The target is 3-hydroxyacyl-[acyl-carrier-protein] dehydratase from Caldimonas brevitalea.

Target sequence: MPALLATPVLLVEQDGYNATAALDVHADEPVLSGHYPGFAVLPGVCVIDTVRRAAQLCRPADAQHGVFDTVESARFLEPVFPGDRMRITLRWEPGREGDGWRCTGAVTVEDGKVATIRLRYRVSEVCQ

Starting nanobody, numbered sequentially along the chain: QVQLVESGGGSVQAGGSLRLSCAASGKIYLISAMGWFRQAPGKEREGVAALRIRFGSAYYADSVKGRFTVSLDNAKNTVYLQMNSLKPEDTALYYCAALVVTGGIYVTESDYDYWGQGTQVTVSA

Co-folded model of the target and the binder:
Amino acid sequence: MPALLATPVLLVEQDGYNATAALDVHADEPVLSGHYPGFAVLPGVCVIDTVRRAAQLCRPADAQHGVFDTVESARFLEPVFPGDRMRITLRWEPGREGDGWRCTGAVTVEDGKVATIRLRYRVSEVCQ
Amino acid sequence: QVQLVESGGGSVQAGGSLRLSCAASGKIYLISAMGWFRQAPGKEREGVAALRIRFGSAYYADSVKGRFTVSLDNAKNTVYLQMNSLKPEDTALYYCAALVVTGGIYVTESDYDYWGQGTQVTVSA
Repeated sequence: MPALLATPVLLVEQDGYNATAALDVHADEPVLSGHYPGFAVLPGVCVIDTVRRAAQLCRPADAQHGVFDTVESARFLEPVFPGDRMRITLRWEPGREGDGWRCTGAVTVEDGKVATIRLRYRVSEVCQ
Repeated sequence: QVQLVESGGGSVQAGGSLRLSCAASGKIYLISAMGWFRQAPGKEREGVAALRIRFGSAYYADSVKGRFTVSLDNAKNTVYLQMNSLKPEDTALYYCAALVVTGGIYVTESDYDYWGQGTQVTVSA
């Protein structure tokens, strides 16, 4: 699935089931064109996609065969503006029923909470 | 619902100063950010400055950095735009705008939710 933001997500550190990633939001991102020059607000779907891309970079070894299923929840607290650096703190957990994984991403800007995104990964139903 | 009313526009000579005000009323506790925009005749509306209400972070267009300052008076629910060293190219209708993050528009769009009527700023050479 193509990324909504052109800027790559950078993996900052990873320790087992926990990781930190970052993305610098540039004013020239294509998704921001066609709106008021200078101060378009980053759409919430771009924040969600950034967390998904970050989660993909830091999957733990035992979740490498998991398939992204859905966004279980997304809560937004503050906007993201061009010029911001999003920091994403990720935690991976096994699914409760043994049918996959969950990854929770907490997004901050300038140490303030912007969003919390929870992703579900499922195990492929190809013969086990 | 949020209502925004701008004031403080007027005419000034180049090099002068003006302070614009944007008074917010209604469900103002929902506001996450406020911004200033401007539109000159025959041009597209452009962003000038923005302020995060809770963090206090301010953002400025390159063309106004160092000359304009955005600030908040919580007691009056009013955002100000202090405009110094004004140039003729700053002549425009200035709008205040407010963003509510929990609004549905935020998820799929990058627009502000509420807008004022505008206040005219004219800078003569």

All structures and binding outcomes described here are computational predictions, and none has been measured.

## Mutant 1: S32K, R54D, V107M

With S32K in CDR1, R54D in CDR2 and V107M in CDR3, the modelled complex seems far more loosely bound. In the parent sequence, S32 rests on target P79, R54 forms a salt bridge with target E78, and V107 lies against target F76 while pairing with the target backbone at G44 and V45. The mutant cannot be placed reliably. Repulsion between D54 and target E78 is a plausible cause, though no edit is tested alone. The starting design remains the parent sequence.

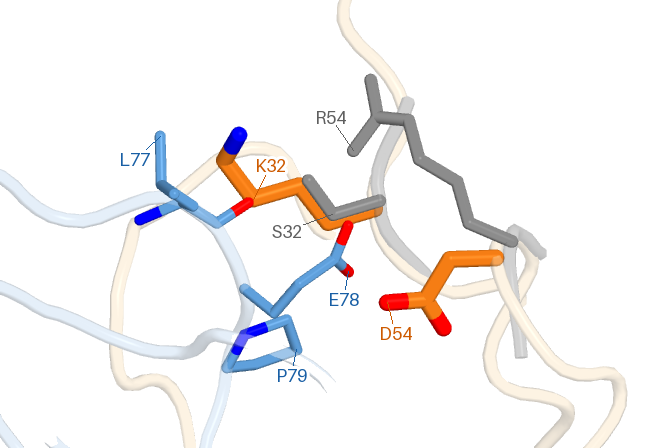
S32K and R54D, laid onto the earlier pose near target L77, E78 and P79, with old side chains gray, new ones orange and target residues blue. In every panel, a dashed line is a polar contact in that particular model; only those that persist from model to model count as bonds in the text.

## Mutant 2: F55V, D111S, Y112V

If the parent sequence takes F55V in CDR2 with D111S and Y112V in CDR3, it is predicted to bind less strongly. Binder F55 covers target E78 and G112, Y112 leans on target V41, and D111 only grazes target H35 and Y36. No dependable pose emerges, but valine may be too short to replace either ring. The edits are dropped.

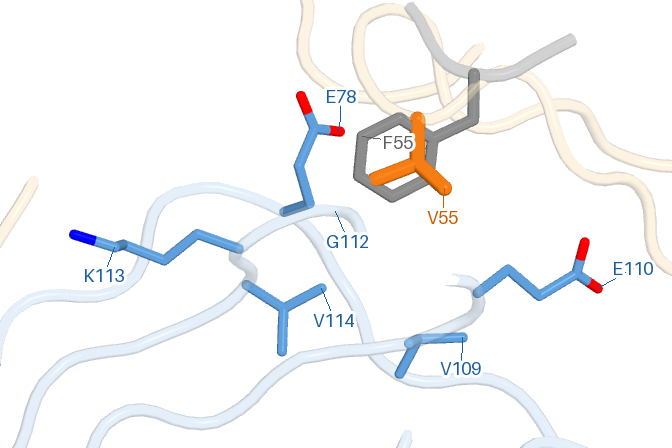
F55V beside target E78, E110 and G112.

## Mutant 3: L99V, S110G

Set against the parent sequence, the CDR3 mutant with L99V and S110G is superior in predicted binding. V99 keeps the contact with target P79 but no longer reaches target V41. Where S110 hydrogen-bonds to target H35 and the V41 backbone, G110 merely brushes that loop, and binder V101 also leaves target P79. These losses do not explain the gain, although glycine may let CDR3 settle with less strain. Both edits are carried forward.

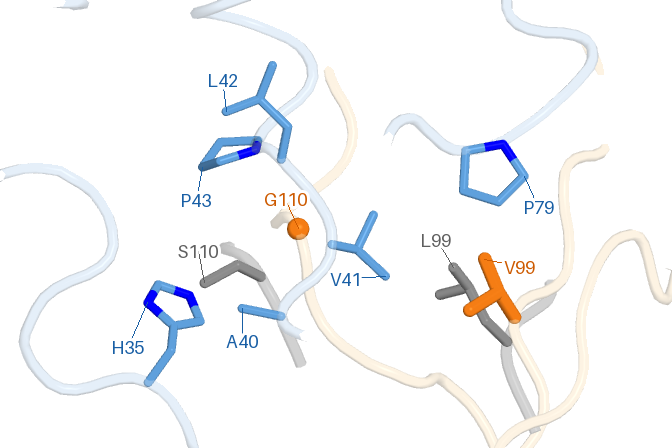
S110G and L99V among target H35, V41, P43 and P79.

## Mutant 4: V99L, G104Y

Following V99L and G104Y in CDR3, computed binding is reduced. Leucine regains target V41 and binder V101 returns to target P79, but binder Y112 loses a hydrogen bond to the target F39 backbone. Y104 only skims target S73 to R75, adding bulk without close packing. Either edit could be disturbing the shape of the loop, and neither is kept.

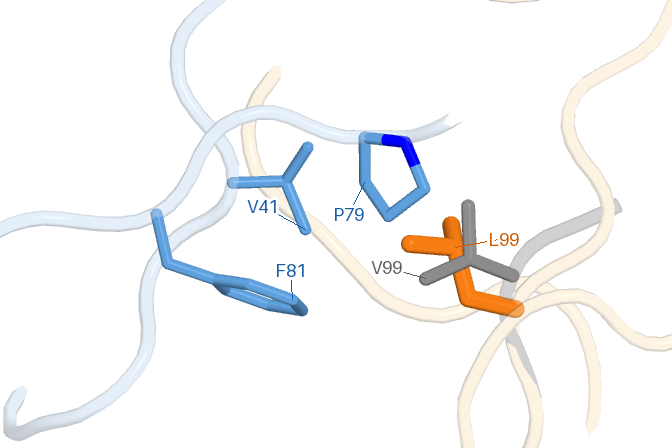
V99L near target V41, P79 and F81.

## Mutant 5: Y59E, Y106W

The verdict on Y59E in CDR2 and Y106W in CDR3 is weaker predicted binding. Y59 lies against target F39, F81 and D84 and hydrogen-bonds to the last. E59 retains only F39 and brings a negative charge close to target E110, a likely penalty. Nearby, binder R52 loses its bonds to target E78 and P79, and binder S57 its bond to target E110. Position 106 makes marginal contact with either ring. The parent sequence stands.

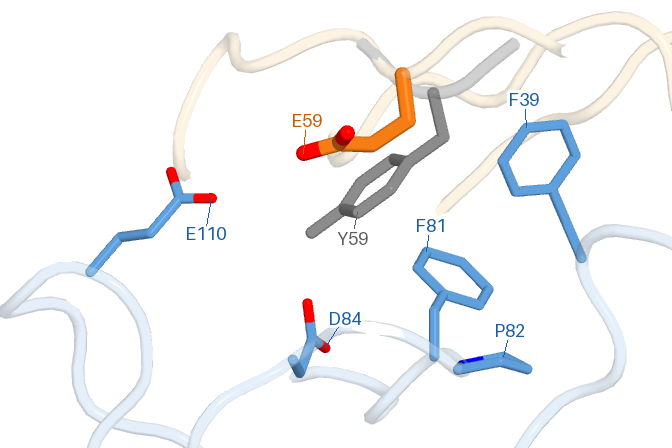
Y59E with target F39, F81, D84 and E110.

## Mutant 6: G110I, Y112V

The computed outcome of G110I and Y112V in CDR3 is a large loss of binding. I110 gains packing against target V41. V112, however, has no lasting contact, whereas Y112 both touches target V41 and hydrogen-bonds to the target F39 backbone. Losing that anchor, stiffening the loop at 110, or both may outweigh the new packing. Neither edit is retained.

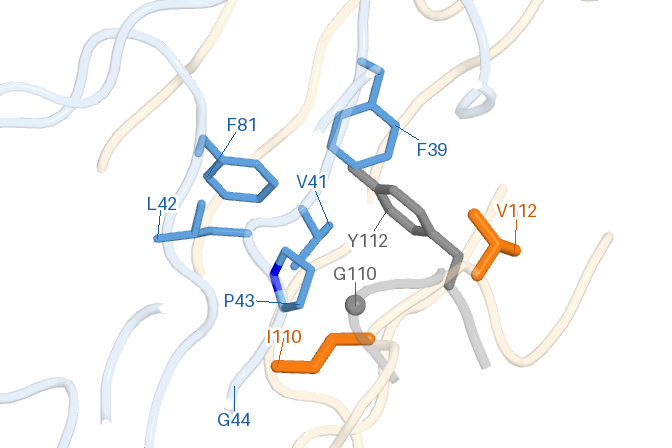
G110I and Y112V beside target F39, V41, P43 and F81.

## Mutant 7: S32A, R54F, Y112A

With S32A, R54F and Y112A, one in each CDR, the predicted complex seems much more loosely bound. In the parent sequence, S32 touches target E78, R54 pairs with its charge, and Y112 holds target F39 and V41. The mutant's placement is uncertain, but phenylalanine cannot form the salt bridge and alanine lacks tyrosine's reach, so either loss could contribute. All three edits are set aside.

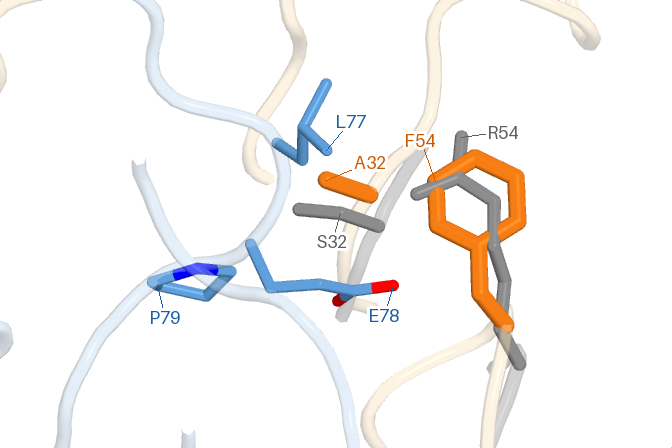
S32A and R54F near target L77, E78 and P79.

## Mutant 8: F55L, V101I

Edited by F55L in CDR2 and V101I in CDR3, the binder is expected to hold the target more strongly. L55 preserves the contacts with target E78 and G112, so they need no ring. I101 keeps target F76 and E78 and trades L77 for P79. Binder G104 now pairs with the backbone of target F76, and binder Y106 meets target V41 and G44, suggesting a better seated CDR3. Both edits enter the parent sequence.

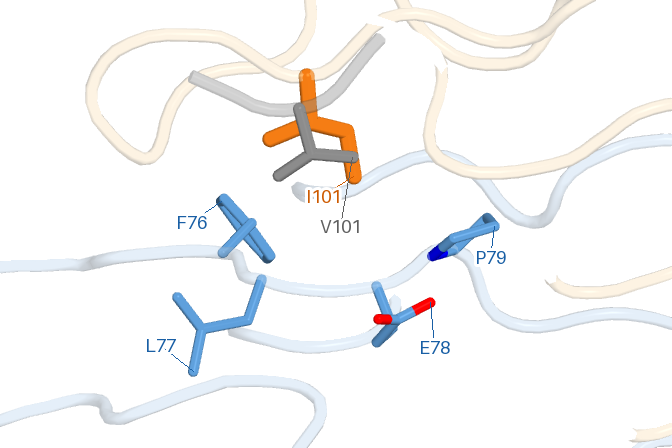
V101I along target F76, L77, E78 and P79.

## Mutant 9: V99F, Y112F

Compared with the parent sequence, the CDR3 mutant with V99F and Y112F has inferior modelled binding. F99 spreads over target F76, E78 and P79. F112 reaches target V41, P79 and F81 but, lacking the hydroxyl, makes no hydrogen bond to target F39. The binder shifts, and its R54 loses the salt bridge with target E78. The extra hydrophobic contact appears to cost more elsewhere than it supplies, and the edits are dropped.

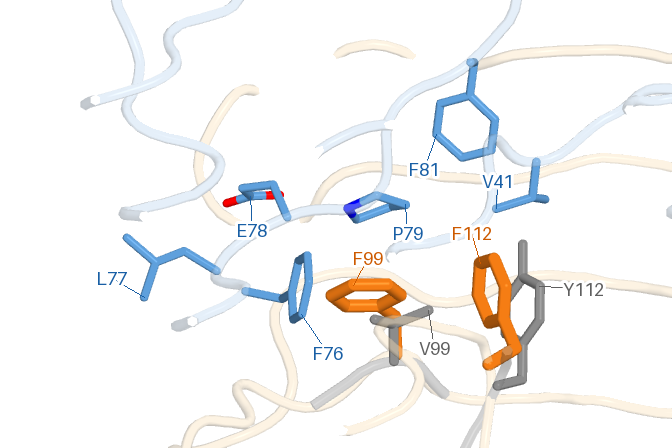
Y112F and V99F near target V41, F76, P79 and F81, with the old binder laid onto the new pose.

## Mutant 10: A50F, I101Y, E109W

Following A50F in CDR2 with I101Y and E109W in CDR3, predicted binding falls sharply. F50 adds target F81 to its contact with F39, while binder Y59 loses its packing against target F81 and D84, perhaps through crowding. Y101 gives up target E78 and P79. W109 touches target V31 but forfeits glutamate's hydrogen bonds to the target backbone at G44 and V45. None of these rings is carried forward.

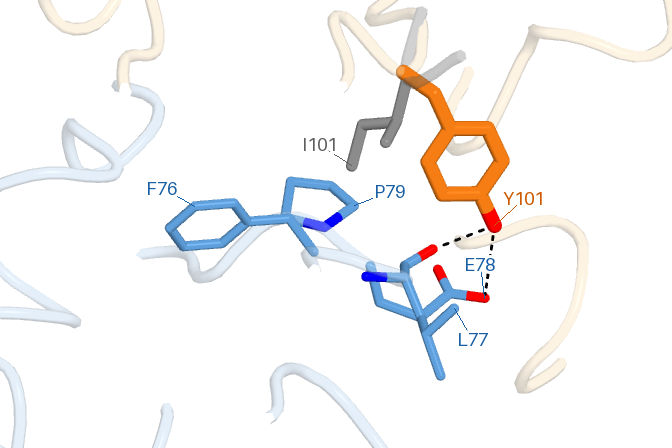
I101Y along target F76, L77, E78 and P79.

## Mutant 11: R52K, L55F, I101S

The verdict on R52K and L55F in CDR2 with I101S in CDR3 is reduced predicted binding. K52 preserves the salt bridge to target D84 and the hydrogen bond to target P79, but lacks arginine's packing against target E78 and F81. S101 exchanges isoleucine's packing for a hydrogen bond to the target F76 backbone. F55 touches the same residues as leucine. Lost packing is a reasonable explanation, and the parent sequence is unchanged.

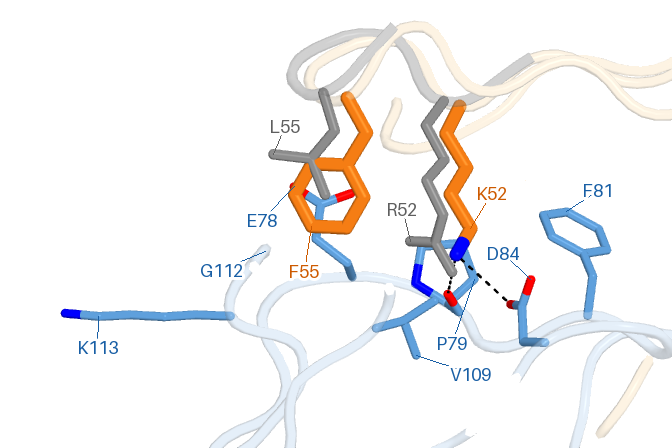
R52K and L55F with target E78, P79, F81, D84 and G112.

## Mutant 12: R52Y, G110A, Y112D

The predicted outcome of R52Y in CDR2 with G110A and Y112D in CDR3 is a large loss of engagement. The model finds no trustworthy arrangement, so only the old contacts offer clues. Tyrosine cannot reproduce the salt bridge from R52 to target D84, and D112 would put a charge beside hydrophobic target V41. Alanine might also disturb the backbone hydrogen bond from G110 to target H35. The edits are discarded.

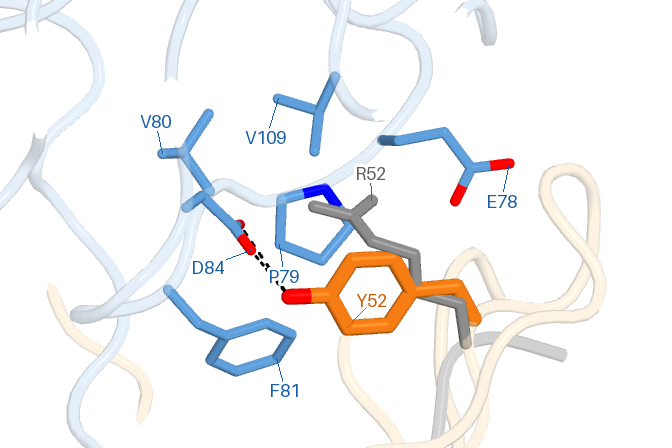
R52Y among target E78, P79, F81 and D84.

## Mutant 13: R54K, V99I, G110S

With R54K in CDR2 and V99I and G110S in CDR3, the computed complex seems more loosely bound. R54 bonds to both target E78 and the L77 backbone, whereas K54 hardly reaches E78, so charge alone appears insufficient. I99 adds target V41 and F81, but S110 loses the hydrogen bond to target H35, and binder G104 loses its pairing with target F76. These conservative edits are not kept.

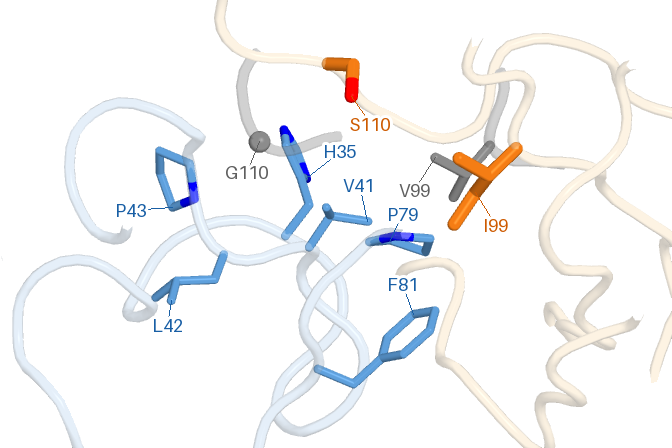
V99I and G110S near target H35, V41, P79 and F81.

## Mutant 14: T108E, Y112W

If CDR3 takes T108E and Y112W, the binder is predicted to bind more strongly. W112 keeps the hydrogen bond to the target F39 backbone and the contact with V41, and extends to target F81. E108 only grazes target F76. Framework residues F37 and A61 of the binder gain target F39, though binder Y59 leaves it and binder G47 loses its backbone bond to target P37. Tryptophan, a larger ring that still donates a hydrogen bond, is a plausible contributor but is not tested alone. Both edits are carried forward.

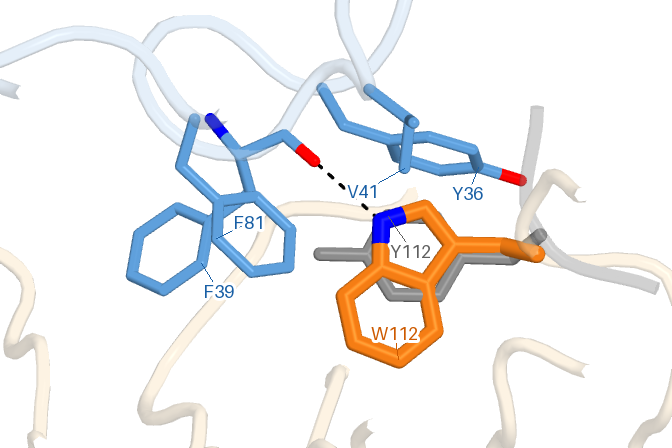
Y112W beside target Y36, F39, V41 and F81.

## Mutant 15: S32A, Y59F, I105D

Set against the parent sequence, the mutant with S32A, Y59F and I105D, one in each CDR, has superior computed binding. A32 settles on target P79, which serine only brushes. F59 gives up the hydrogen bond to target D84 but lies against both target F39 and F81. Position 105 stays peripheral, near target A74, and binder R45 gains a hydrogen bond to target Y36. Better nonpolar packing may account for the gain. All three edits join the parent sequence.

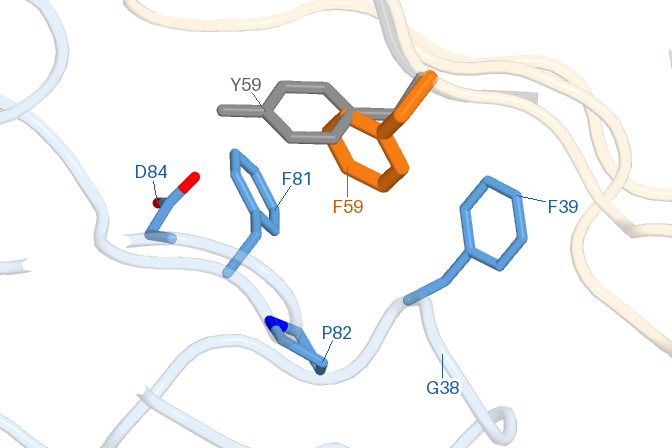
Y59F with target F39, F81 and D84.

## Mutant 16: V99F, E108V

Following V99F and E108V in CDR3, modelled binding is greatly reduced. F99 reaches target V41 and E78 as well as P79, while position 108 still only skims target F76. Binder A33 moves from target F81 to P79, binder A32 loses P79, and binder F37 loses target F39. As in mutant 9, a ring at 99 may displace neighbouring contacts. Neither edit is kept.

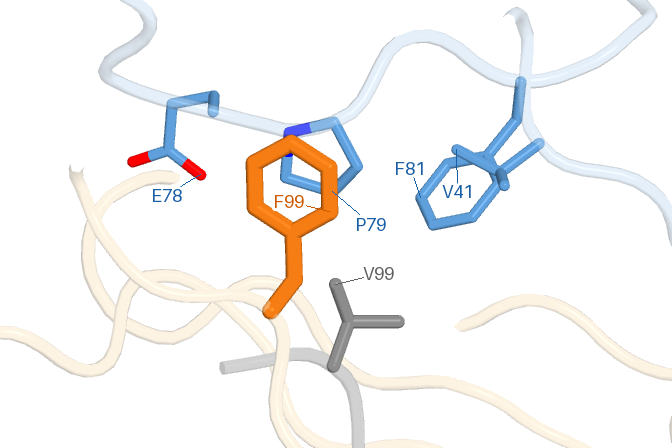
V99F near target V41, E78, P79 and F81.

## The resulting design

Mutant 15 is the best design overall, with a confidently modelled interface and predicted binding far better than the starting nanobody's. It carries S32A, F55L, Y59F, L99V, V101I, I105D, T108E, S110G and Y112W.

Final sequence: QVQLVESGGGSVQAGGSLRLSCAASGKIYLIAAMGWFRQAPGKEREGVAALRIRLGSAFYADSVKGRFTVSLDNAKNTVYLQMNSLKPEDTALYYCAAVVITGGDYVEEGDWDYWGQGTQVTVSA

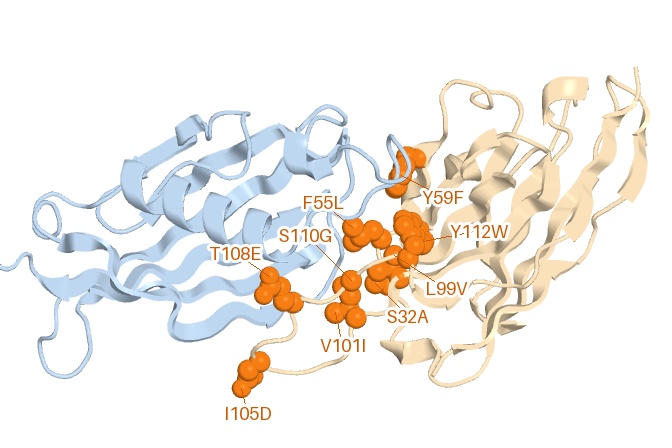
The whole final complex, with the target pale blue, the binder pale orange and the side chains that differ from the start as orange spheres.

## What the predictions favor

The predictions favor a binder that covers the nonpolar patch of target F39, V41, P79 and F81 and meets the neighbouring acids, E78 and D84, with arginines. Every mutant combines edits, so preferences at single positions are inferences.

In CDR2, the favored residues are R52 for target D84 and R54 for target E78, each supplying packing as well as charge. Binder F59 suits the rings of target F39 and F81, leucine suffices at 55, and binder S57 hydrogen-bonds to target E110.

In CDR3, position 112 does best with a large aromatic that can donate a hydrogen bond, tryptophan ahead of tyrosine. Around target P79, modest aliphatic side chains are preferred: binder V99, I101 and, in CDR1, A32. Glycine is favored at 110. The binder's framework residues F37, R45 and W115 surround target Y36, though no mutant tests them.

The predictions argue against acids at binder 54 or 59, lysine or rings in place of the CDR2 arginines, short side chains at 112, anything larger than valine at 99, and any side chain at 110. Added bulk deserves particular caution, since several mutants gain local contacts while losing established ones and are predicted to bind less well.